Designing a minibinder for a plant dynein light chain

A protein surface built from beta strands poses a double problem. Its exposed backbone needs well-aligned hydrogen-bond partners, while the aromatic, aliphatic and polar side chains between them need neighbours of suitable shape and chemistry. Here the target is a dynein light chain from Streptophyta, and the binder has 85 residues. All structures are computed, and the effect of each replacement is inferred from those predictions rather than measured.

Target sequence: MATSSSEMQSPVMAMPTMDREAFLKMAKYPLVKHSDMVEEVRLEAVEMVITAIEKHGTNYELGARNIKDIMDKKFGGPWHCVIGEYFAFHITHEVKTFLYMFASGCHAIILWKG

Starting binder: MNEELLEELLELVRELEEEGFEVRIKAIRPKPSSPERGTYTVPGPGVDPELFDKIVEVLDELVAEDDDDDDEEPITYIFIRRRRR

Folding the sequences together gives this model.
């Protein structure tokens, strides 16, 4: 049992906290804003998105590429993915392939087949 | 090819950039097979909806005047986000 607490740095309150309870609740659960995917595909895609964000953190380009590559392999491509904090967008997509969701509080993710 | 439409698009993009936004636009031509398609649009915080709509309109017009392939509607991707710093 080797625990060291000698240099605890806690930027716990560095985030905007206007509504901290709502923010923490959103960060605990992913939030699908809109999707026309069938349920099985949607649940799988959401899981992949969450995993990629946890693995790559703020490397949004690598996370998005990882999600795209997995989706291309599992479902046939070409898939497209964008991860960012907040953005406006306009896309055309193949029906039943669109997912717009939030994760980790402020990551907005769109995933679609073009 | 259509320099007037391109100049108009760039000017509209410049207006958003002066307001503190980052703009990315990609246009991809679909393959000849054409499954049913949907469109989804999300206005961003602080983005002028009339300006956003105009950018979409100009881009669609610019792509339609390209006579590479007139069998399929072009696929347009527009992403606008507020610059954080």
């Amino acid at each position: 049992m080797a625990t060291s607490s000698s240099e605890m740095q806690s930027p716990v309150m560095a985030m905007p906290t206007m509504d901290r309870e709502a923010f923490l609740k959103m960060a605990k659960y992913p939030l699908v804003k809109h999707s026309d995917m069938v349920e099985e595909v949607r649940l799988e895609a959401v899981e992949m998105v969450i995993t990629a964000i946890e693995k790559h953190g703020t490397n949004y380009e690598l996370g998005a590429r990882n999600i795209k590559d997995i989706m291309d392999k599992k479902f046939g491509g070409p898939w497209h993915c964008v991860i960012g904090e907040y953005f406006a967008f306009h896309i055309t997509h193949e029906v039943k392939t669109f997912l717009y969701m939030f994760a980790s509080g402020c990551h907005a993710i769109i995933l679609w087949k073009g | 090819m259509n320099e007037e439409l391109l100049e108009e698009l760039l000017e509209l993009v410049r207006e958003l950039e002066e307001e503190g936004f980052e703009v990315r636009i990609k246009a991809i031509r679909p393959k000849p097979s054409s499954p049913e398609r949907g469109t989804y649009t999300v206005p961003g915080p602080g983005v002028d909806p009339e300006l956003f709509d105009k950018i979409v309109e100009v881009l669609d017009e610019l792509v339609a005047e390209d006579d590479d392939d007139d069998d399929e509607e072009p696929i347009t991707y527009i992403f606008i986000r507020r610059r954080r710093r």

In the starting model, the binder's second and third strands flank the target strand running from A88 to H93. Binder G38, Y40 and V42 make backbone hydrogen bonds along one side, and I78 and I80 along the other. Binder Y77 and F79 reach across to target I91 and W112.

Each candidate is compared with the working design, the best so far, which is initially the starting binder. Replacements are always in the binder. They arrive in groups, so an outcome belongs to the whole group.

Q: What happens with V42->F + F52->N + Y77->F?

A: Predicted binding is far weaker, and the candidate has no reliable placement. Binder V42 and F52 both touched target F89, while Y77 hydrogen-bonded to target H80 and W112. A bulkier residue at 42, a polar one at 52 and the missing hydroxyl at 77 could each contribute.

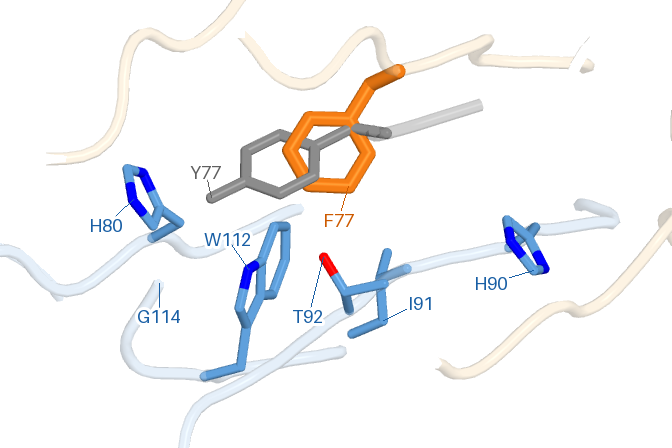
Y77->F in the working design's pose near target H80, I91 and W112, with the old side chain gray, the new one orange and target residues blue. These views use one predicted model apiece and draw its polar contacts as dashes; a bond that most other predictions lack is treated as absent in the text.

Q: How does V42->A + F52->L + I78->Q fare?

A: Computed binding goes down sharply, leaving no dependable model of the complex. Alanine offers less surface to target F89 and Y100, and leucine removes another ring from beside F89. Glutamine puts a flexible polar chain where isoleucine rested against target H90.

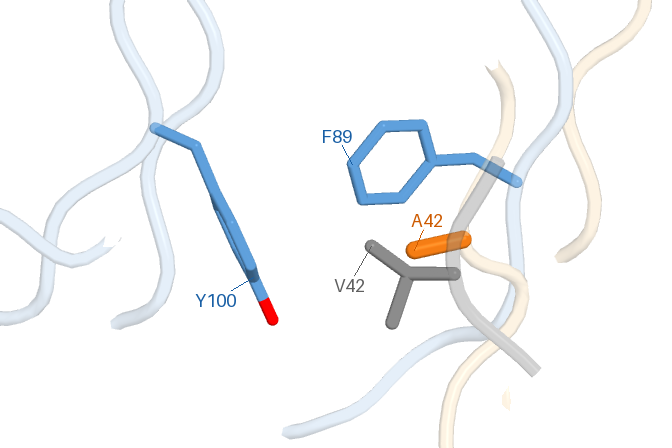
V42->A in the working design's pose, with target F89 and Y100.

Q: What does E36->R + Y77->W + I80->H do?

A: It makes predicted binding much weaker, and the binder's position becomes uncertain. Binder E36 and I80 made backbone hydrogen bonds to target V95 and A88, at opposite ends of the site. The new side chains might disturb that pairing, or tryptophan might crowd target I91 and W112.

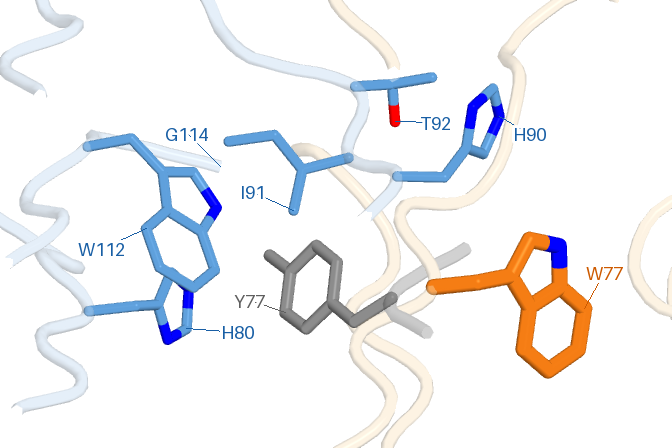
Y77->W in the working design's pose, with target H80, I91 and W112.

Q: What comes of Y40->W + Y77->L + I78->V?

A: Computed binding goes down. Binder W40 meets the same target residues as the tyrosine, H34, F89 and F98. L77, however, loses the hydrogen bonds and the contact with target I91, and V78 no longer leans on target H90. Binder F79 also slips from target I110 and W112, suggesting a looser third strand.

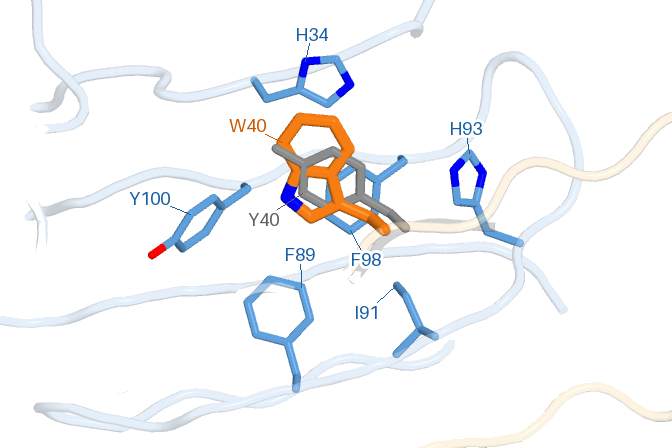
Y40->W with target H34, F89 and F98.

Q: How about T41->D + G44->L + T76->L?

A: Predicted binding is weaker. Binder D41 stays against target H90 but lacks threonine's hydrogen bond, and I75 leaves target G114. L44 gains contact with target Y86, F87 and A88, while L76 stays peripheral. The added surface may not repay the lost bond or the loop freedom that glycine allowed.

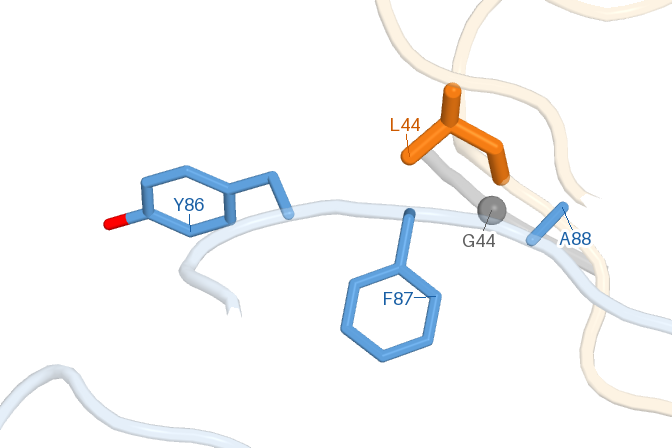
G44->L with target Y86, F87 and A88.

Q: What is the effect of P43->L + I78->V + R82->E?

A: Computed binding is essentially unchanged, and the working design stays. Binder L43 and E82 only graze the target. V78 gives up side-chain contact with target H90 but keeps its backbone hydrogen bond. Valine, like isoleucine, is beta-branched and suits a strand, which may explain the tolerance.

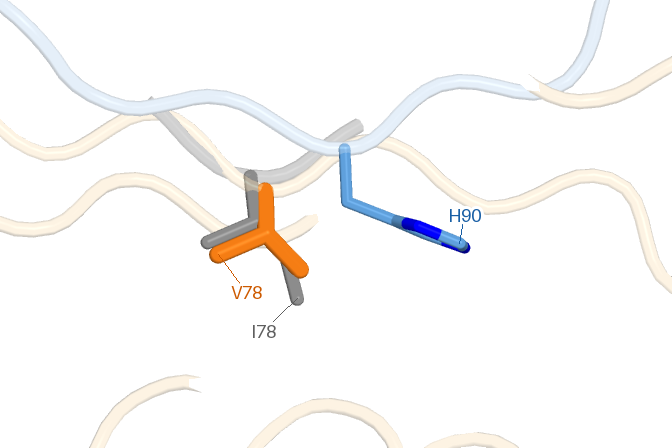
I78->V with target H90.

Q: What follows from T39->H + G44->V + I78->T?

A: Computed binding goes down a long way, with no trustworthy arrangement of the pair. Binder T39 and G44 had only glancing contacts, so larger residues there may crowd the site or strain the backbone. Threonine at 78 keeps the branching but makes the surface facing target H90 more polar.

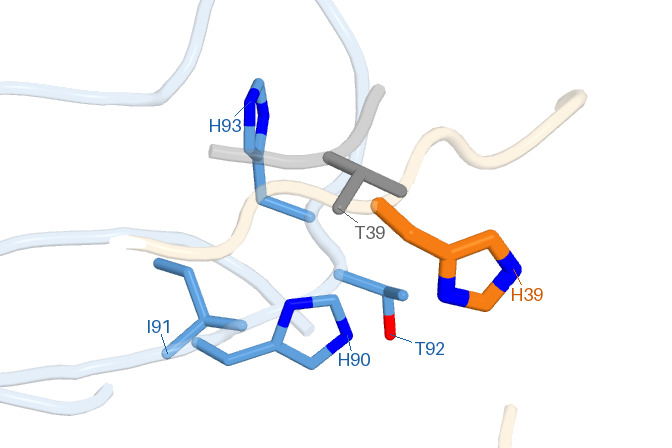
T39->H in the working design's pose, with target H90, I91, T92 and H93.

Q: How does G38->Q + P43->F + Y77->H compare?

A: This candidate has weaker predicted binding. Binder Q38 keeps the backbone bond to target H93 and adds contact with V95, while F43 hardly engages. The shorter H77 still touches target I91 but loses H80 and W112, a plausible cost that fresh contacts from binder R37 and T39 do not offset.

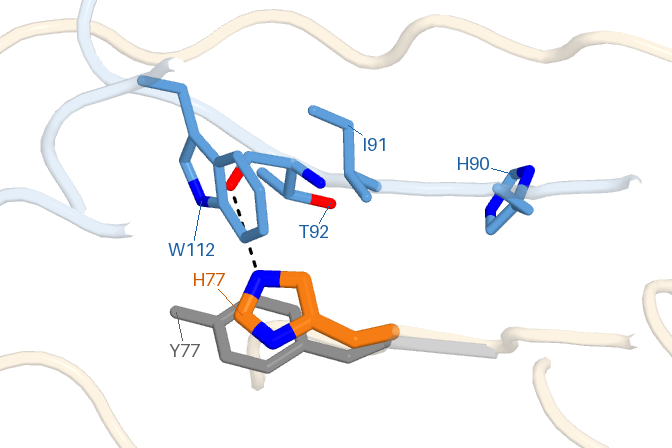
Y77->H with target H90, I91, T92 and W112.

Q: What happens with R37->N + T76->S + I80->T?

A: Predicted binding is far weaker, and no convincing complex forms in the model. Binder R37 lay against target H93, T76 skimmed the surface, and I80 paired with target A88. Asparagine and serine favor strands less than the residues they replace, so the pairing may suffer.

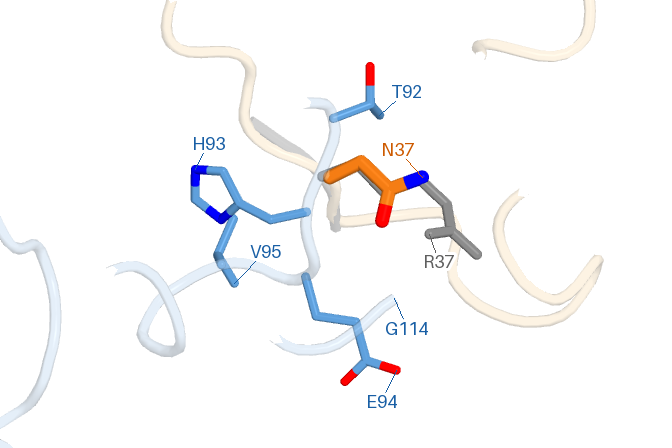
R37->N with target T92, H93, E94 and V95.

Q: What does E36->F + V42->I + I80->W do?

A: Computed binding goes down steeply, and the placement is unreliable. All these binder positions made backbone hydrogen bonds, to target V95, F89 and A88 respectively. Large rings could disrupt them, and even isoleucine's extra carbon might fit poorly beside target F89 and Y100.

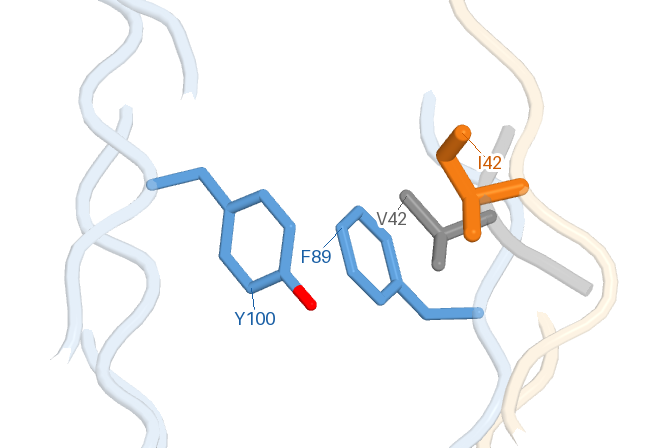
V42->I in the working design's pose, with target F89 and Y100.

Q: How does P35->E + Y40->F + T41->V fare?

A: Predicted binding comes out weaker. Binder E35 still touches target E94, bringing acids together, and V41 loses the hydrogen bond to target H90. Binder T39, F40 and V41 pick up the target's N-terminal stretch from V12 to M15, but these extra contacts bring no net benefit.

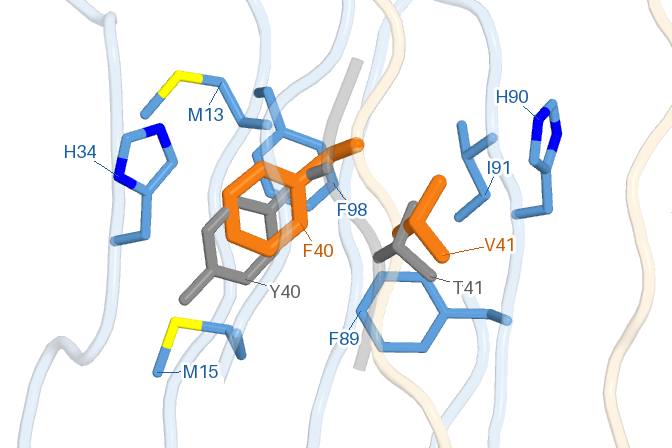
Y40->F + T41->V with target M13, M15, F89 and H90.

Q: What comes of R37->A + F52->Y + R81->E?

A: There is a large drop in computed binding, and the binder's location is unresolved. Binder R37 and R81 had laid their long chains against target H93 and F87. Shortening one and reversing the other's charge may cost those contacts, while tyrosine brings a hydroxyl toward the nonpolar target F89.

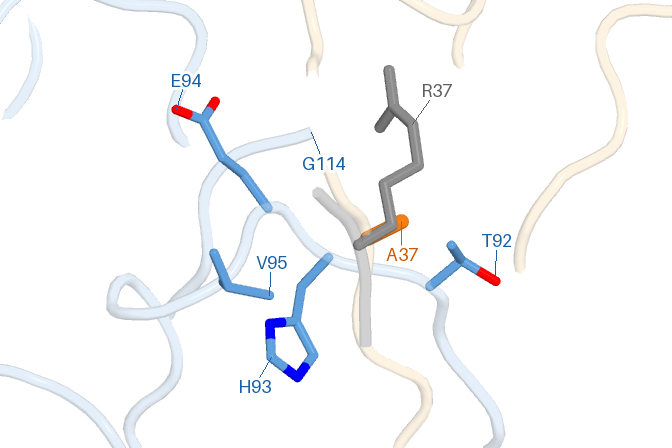
R37->A with target T92, H93, E94 and V95.

Q: How about R37->V + Y77->E + F79->L?

A: Computed binding goes down. Binder V37 keeps target H93 and adds T92, but E77 loses tyrosine's hydrogen bonds and its contact with target I91. L79 retains target V82 and F87 while losing F89, I91, I110 and W112. Leucine seems too small to span this hydrophobic patch.

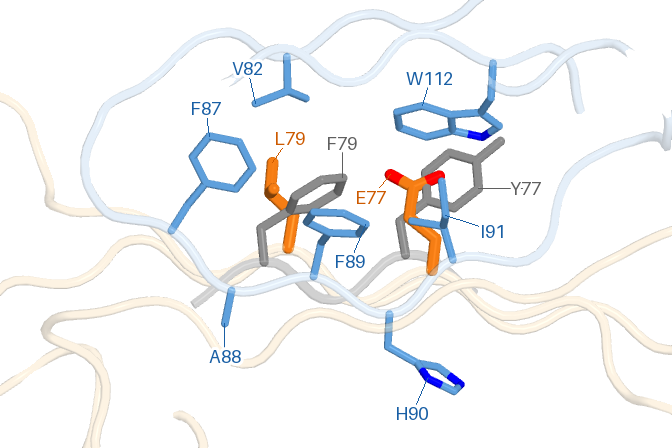
F79->L + Y77->E with target V82, F87, F89, I91 and W112.

Q: What is the effect of I28->S + R37->K + Y40->V?

A: Predicted binding holds about level, so nothing is carried forward. Binder position 28 was marginal already, and K37 trades target H93 for T92 and S10. V40 loses target H34 and F89 but keeps F98 and the backbone bond to I91, suggesting that position 40 does not need a ring.

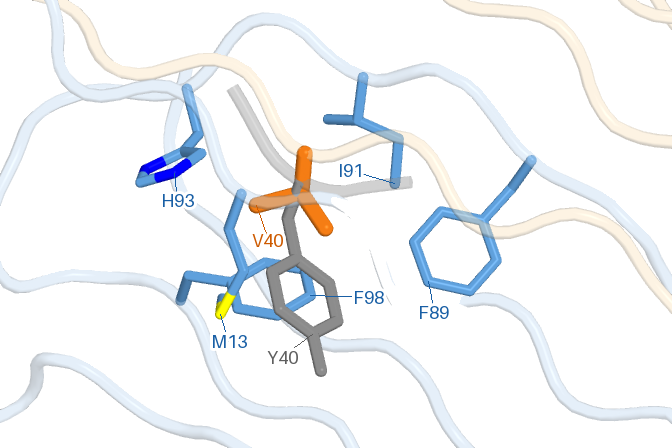
Y40->V with target F89, I91 and F98.

Q: What follows from G38->E + Y40->I + F52->M?

A: Computed binding goes up, and this becomes the working design. Binder I40 gives up target H34 and F89 but fits against I91 and F98. Flexible M52 reaches target A88 and H90 as well as F89. E38 adds contact with target V95, despite lying near the like-charged D36, and binder T39 gains a hydrogen bond to target T92. A closer fit along the central strand may account for the gain.

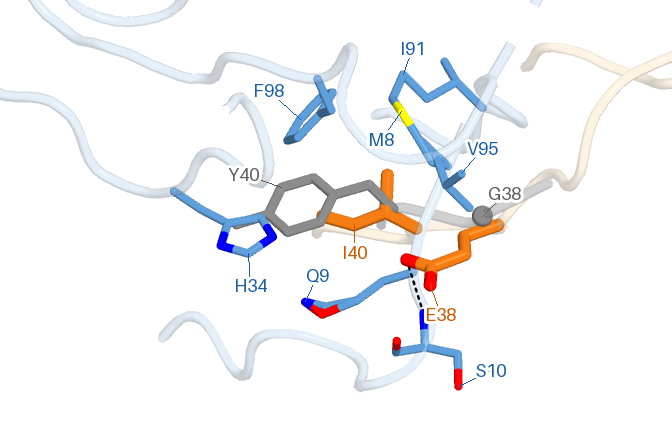
Y40->I + G38->E with target H34, I91, V95 and F98.

Q: How does P35->R + T39->S + I75->V compare?

A: Predicted binding is stronger, and these replacements join the working design. The replaced positions keep their partners: binder R35 touches target E94, S39 hydrogen-bonds to target T92, and V75 rests on T92. What is new is a hydrogen bond from binder S33 to target E94, which binder R37 now touches too. Exchanging proline for arginine may let the loop settle around this acid.

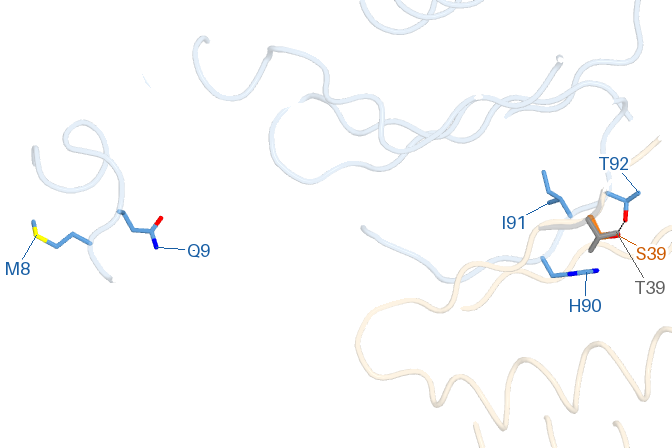
T39->S with target H90, I91 and T92.

Q: What happens with E38->A + I40->V + F79->Y?

A: Computed binding goes down. Binder A38 removes the like-charge pairing but loses target V95, and V40 trades side-chain contact with target I91 for F89. Y79 keeps target V82 and gains F87 but leaves F89, I91, I110 and W112, while Y77 loses its hydrogen bond to W112. The added hydroxyl may suit this greasy patch poorly.

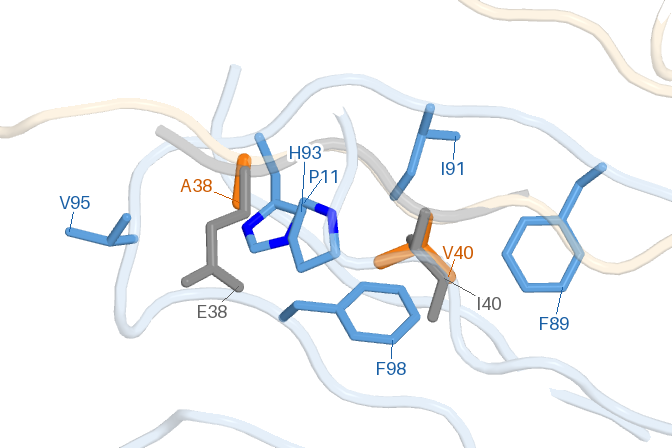
I40->V + E38->A with target F89, I91, V95 and F98.

Q: What does G44->M + T76->E + I78->K do?

A: It leaves predicted binding much weaker, without a credible bound arrangement. Binder I78 paired with and leaned on target H90, and T76 brushed the same strand. Long charged residues replacing these beta-branched ones could unsettle the pairing, and methionine removes glycine's flexibility.

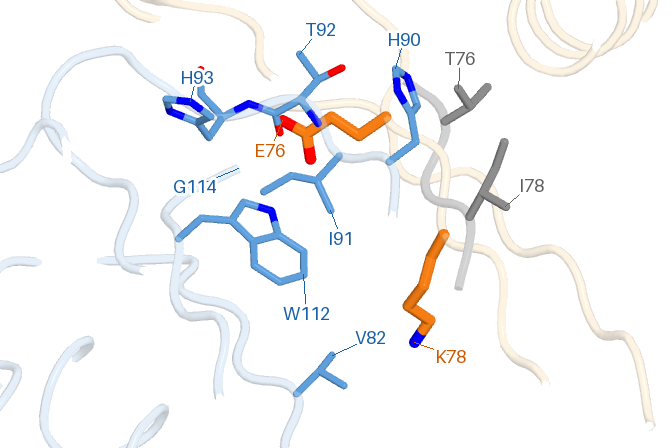
T76->E + I78->K in the working design's pose, with target H90, I91 and T92.

Q: How does E36->A + E38->R + T76->N fare?

A: Computed binding stays about the same, and the working design is retained. Binder R38 forms a salt bridge with target D36, R84 gains one with target E85, and N76 remains peripheral. Positions 36 and 38 keep their backbone bonds but lose side-chain contact with target V95, which may cancel the better charge pairing.

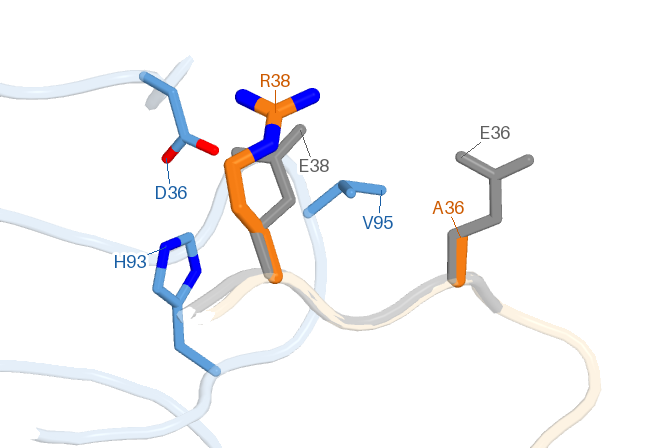
E38->R + E36->A with target D36, H93 and V95.

The best design overall carries G38->E + Y40->I + F52->M together with P35->R + T39->S + I75->V. Its predicted binding is far stronger than the starting binder's, and its interface is modelled with confidence.

Final binder: MNEELLEELLELVRELEEEGFEVRIKAIRPKPSSRERESITVPGPGVDPELMDKIVEVLDELVAEDDDDDDEEPVTYIFIRRRRR

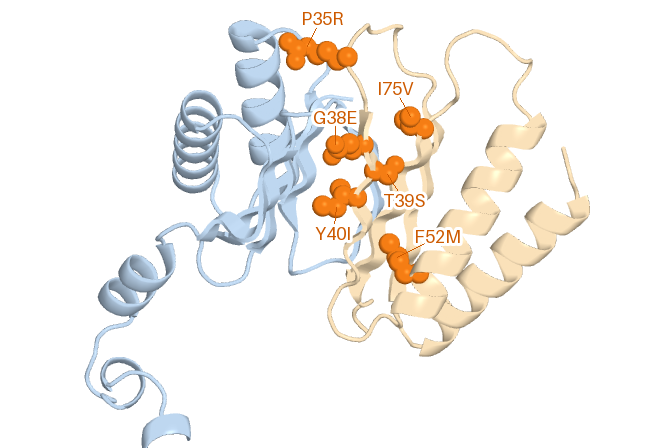
The whole final complex, with the target pale blue, the binder pale orange and side chains that differ from the start as orange spheres.

For this target, the predictions favor backbone pairing on both sides of its A88 to H93 strand, through binder positions 38, 40, 42, 78 and 80. They favor compact, branched side chains along much of that pairing: isoleucine at 40 against target I91 and F98, valine at 42 against F89 and Y100, isoleucine or valine at 78, and isoleucine at 80. Small hydroxyl residues at binder 39 and 41 supply hydrogen bonds to target T92 and H90.

Binder Y77 and F79 cover the hydrophobic patch around target I91 and W112, and every candidate replacing either has weaker predicted binding. The favored design also has methionine at 52 across target A88 to H90, a long side chain at 38 beside target V95, and serine and arginines around target E94.

The predictions argue against polar residues at binder 78 and 80, a smaller or more polar residue at 79, and departures from V42, T41 or G44, although none of these is tested alone. Extra contacts or salt bridges at the margins do not by themselves ensure stronger computed binding, so the strand pairing and its aromatic cover are the features to preserve.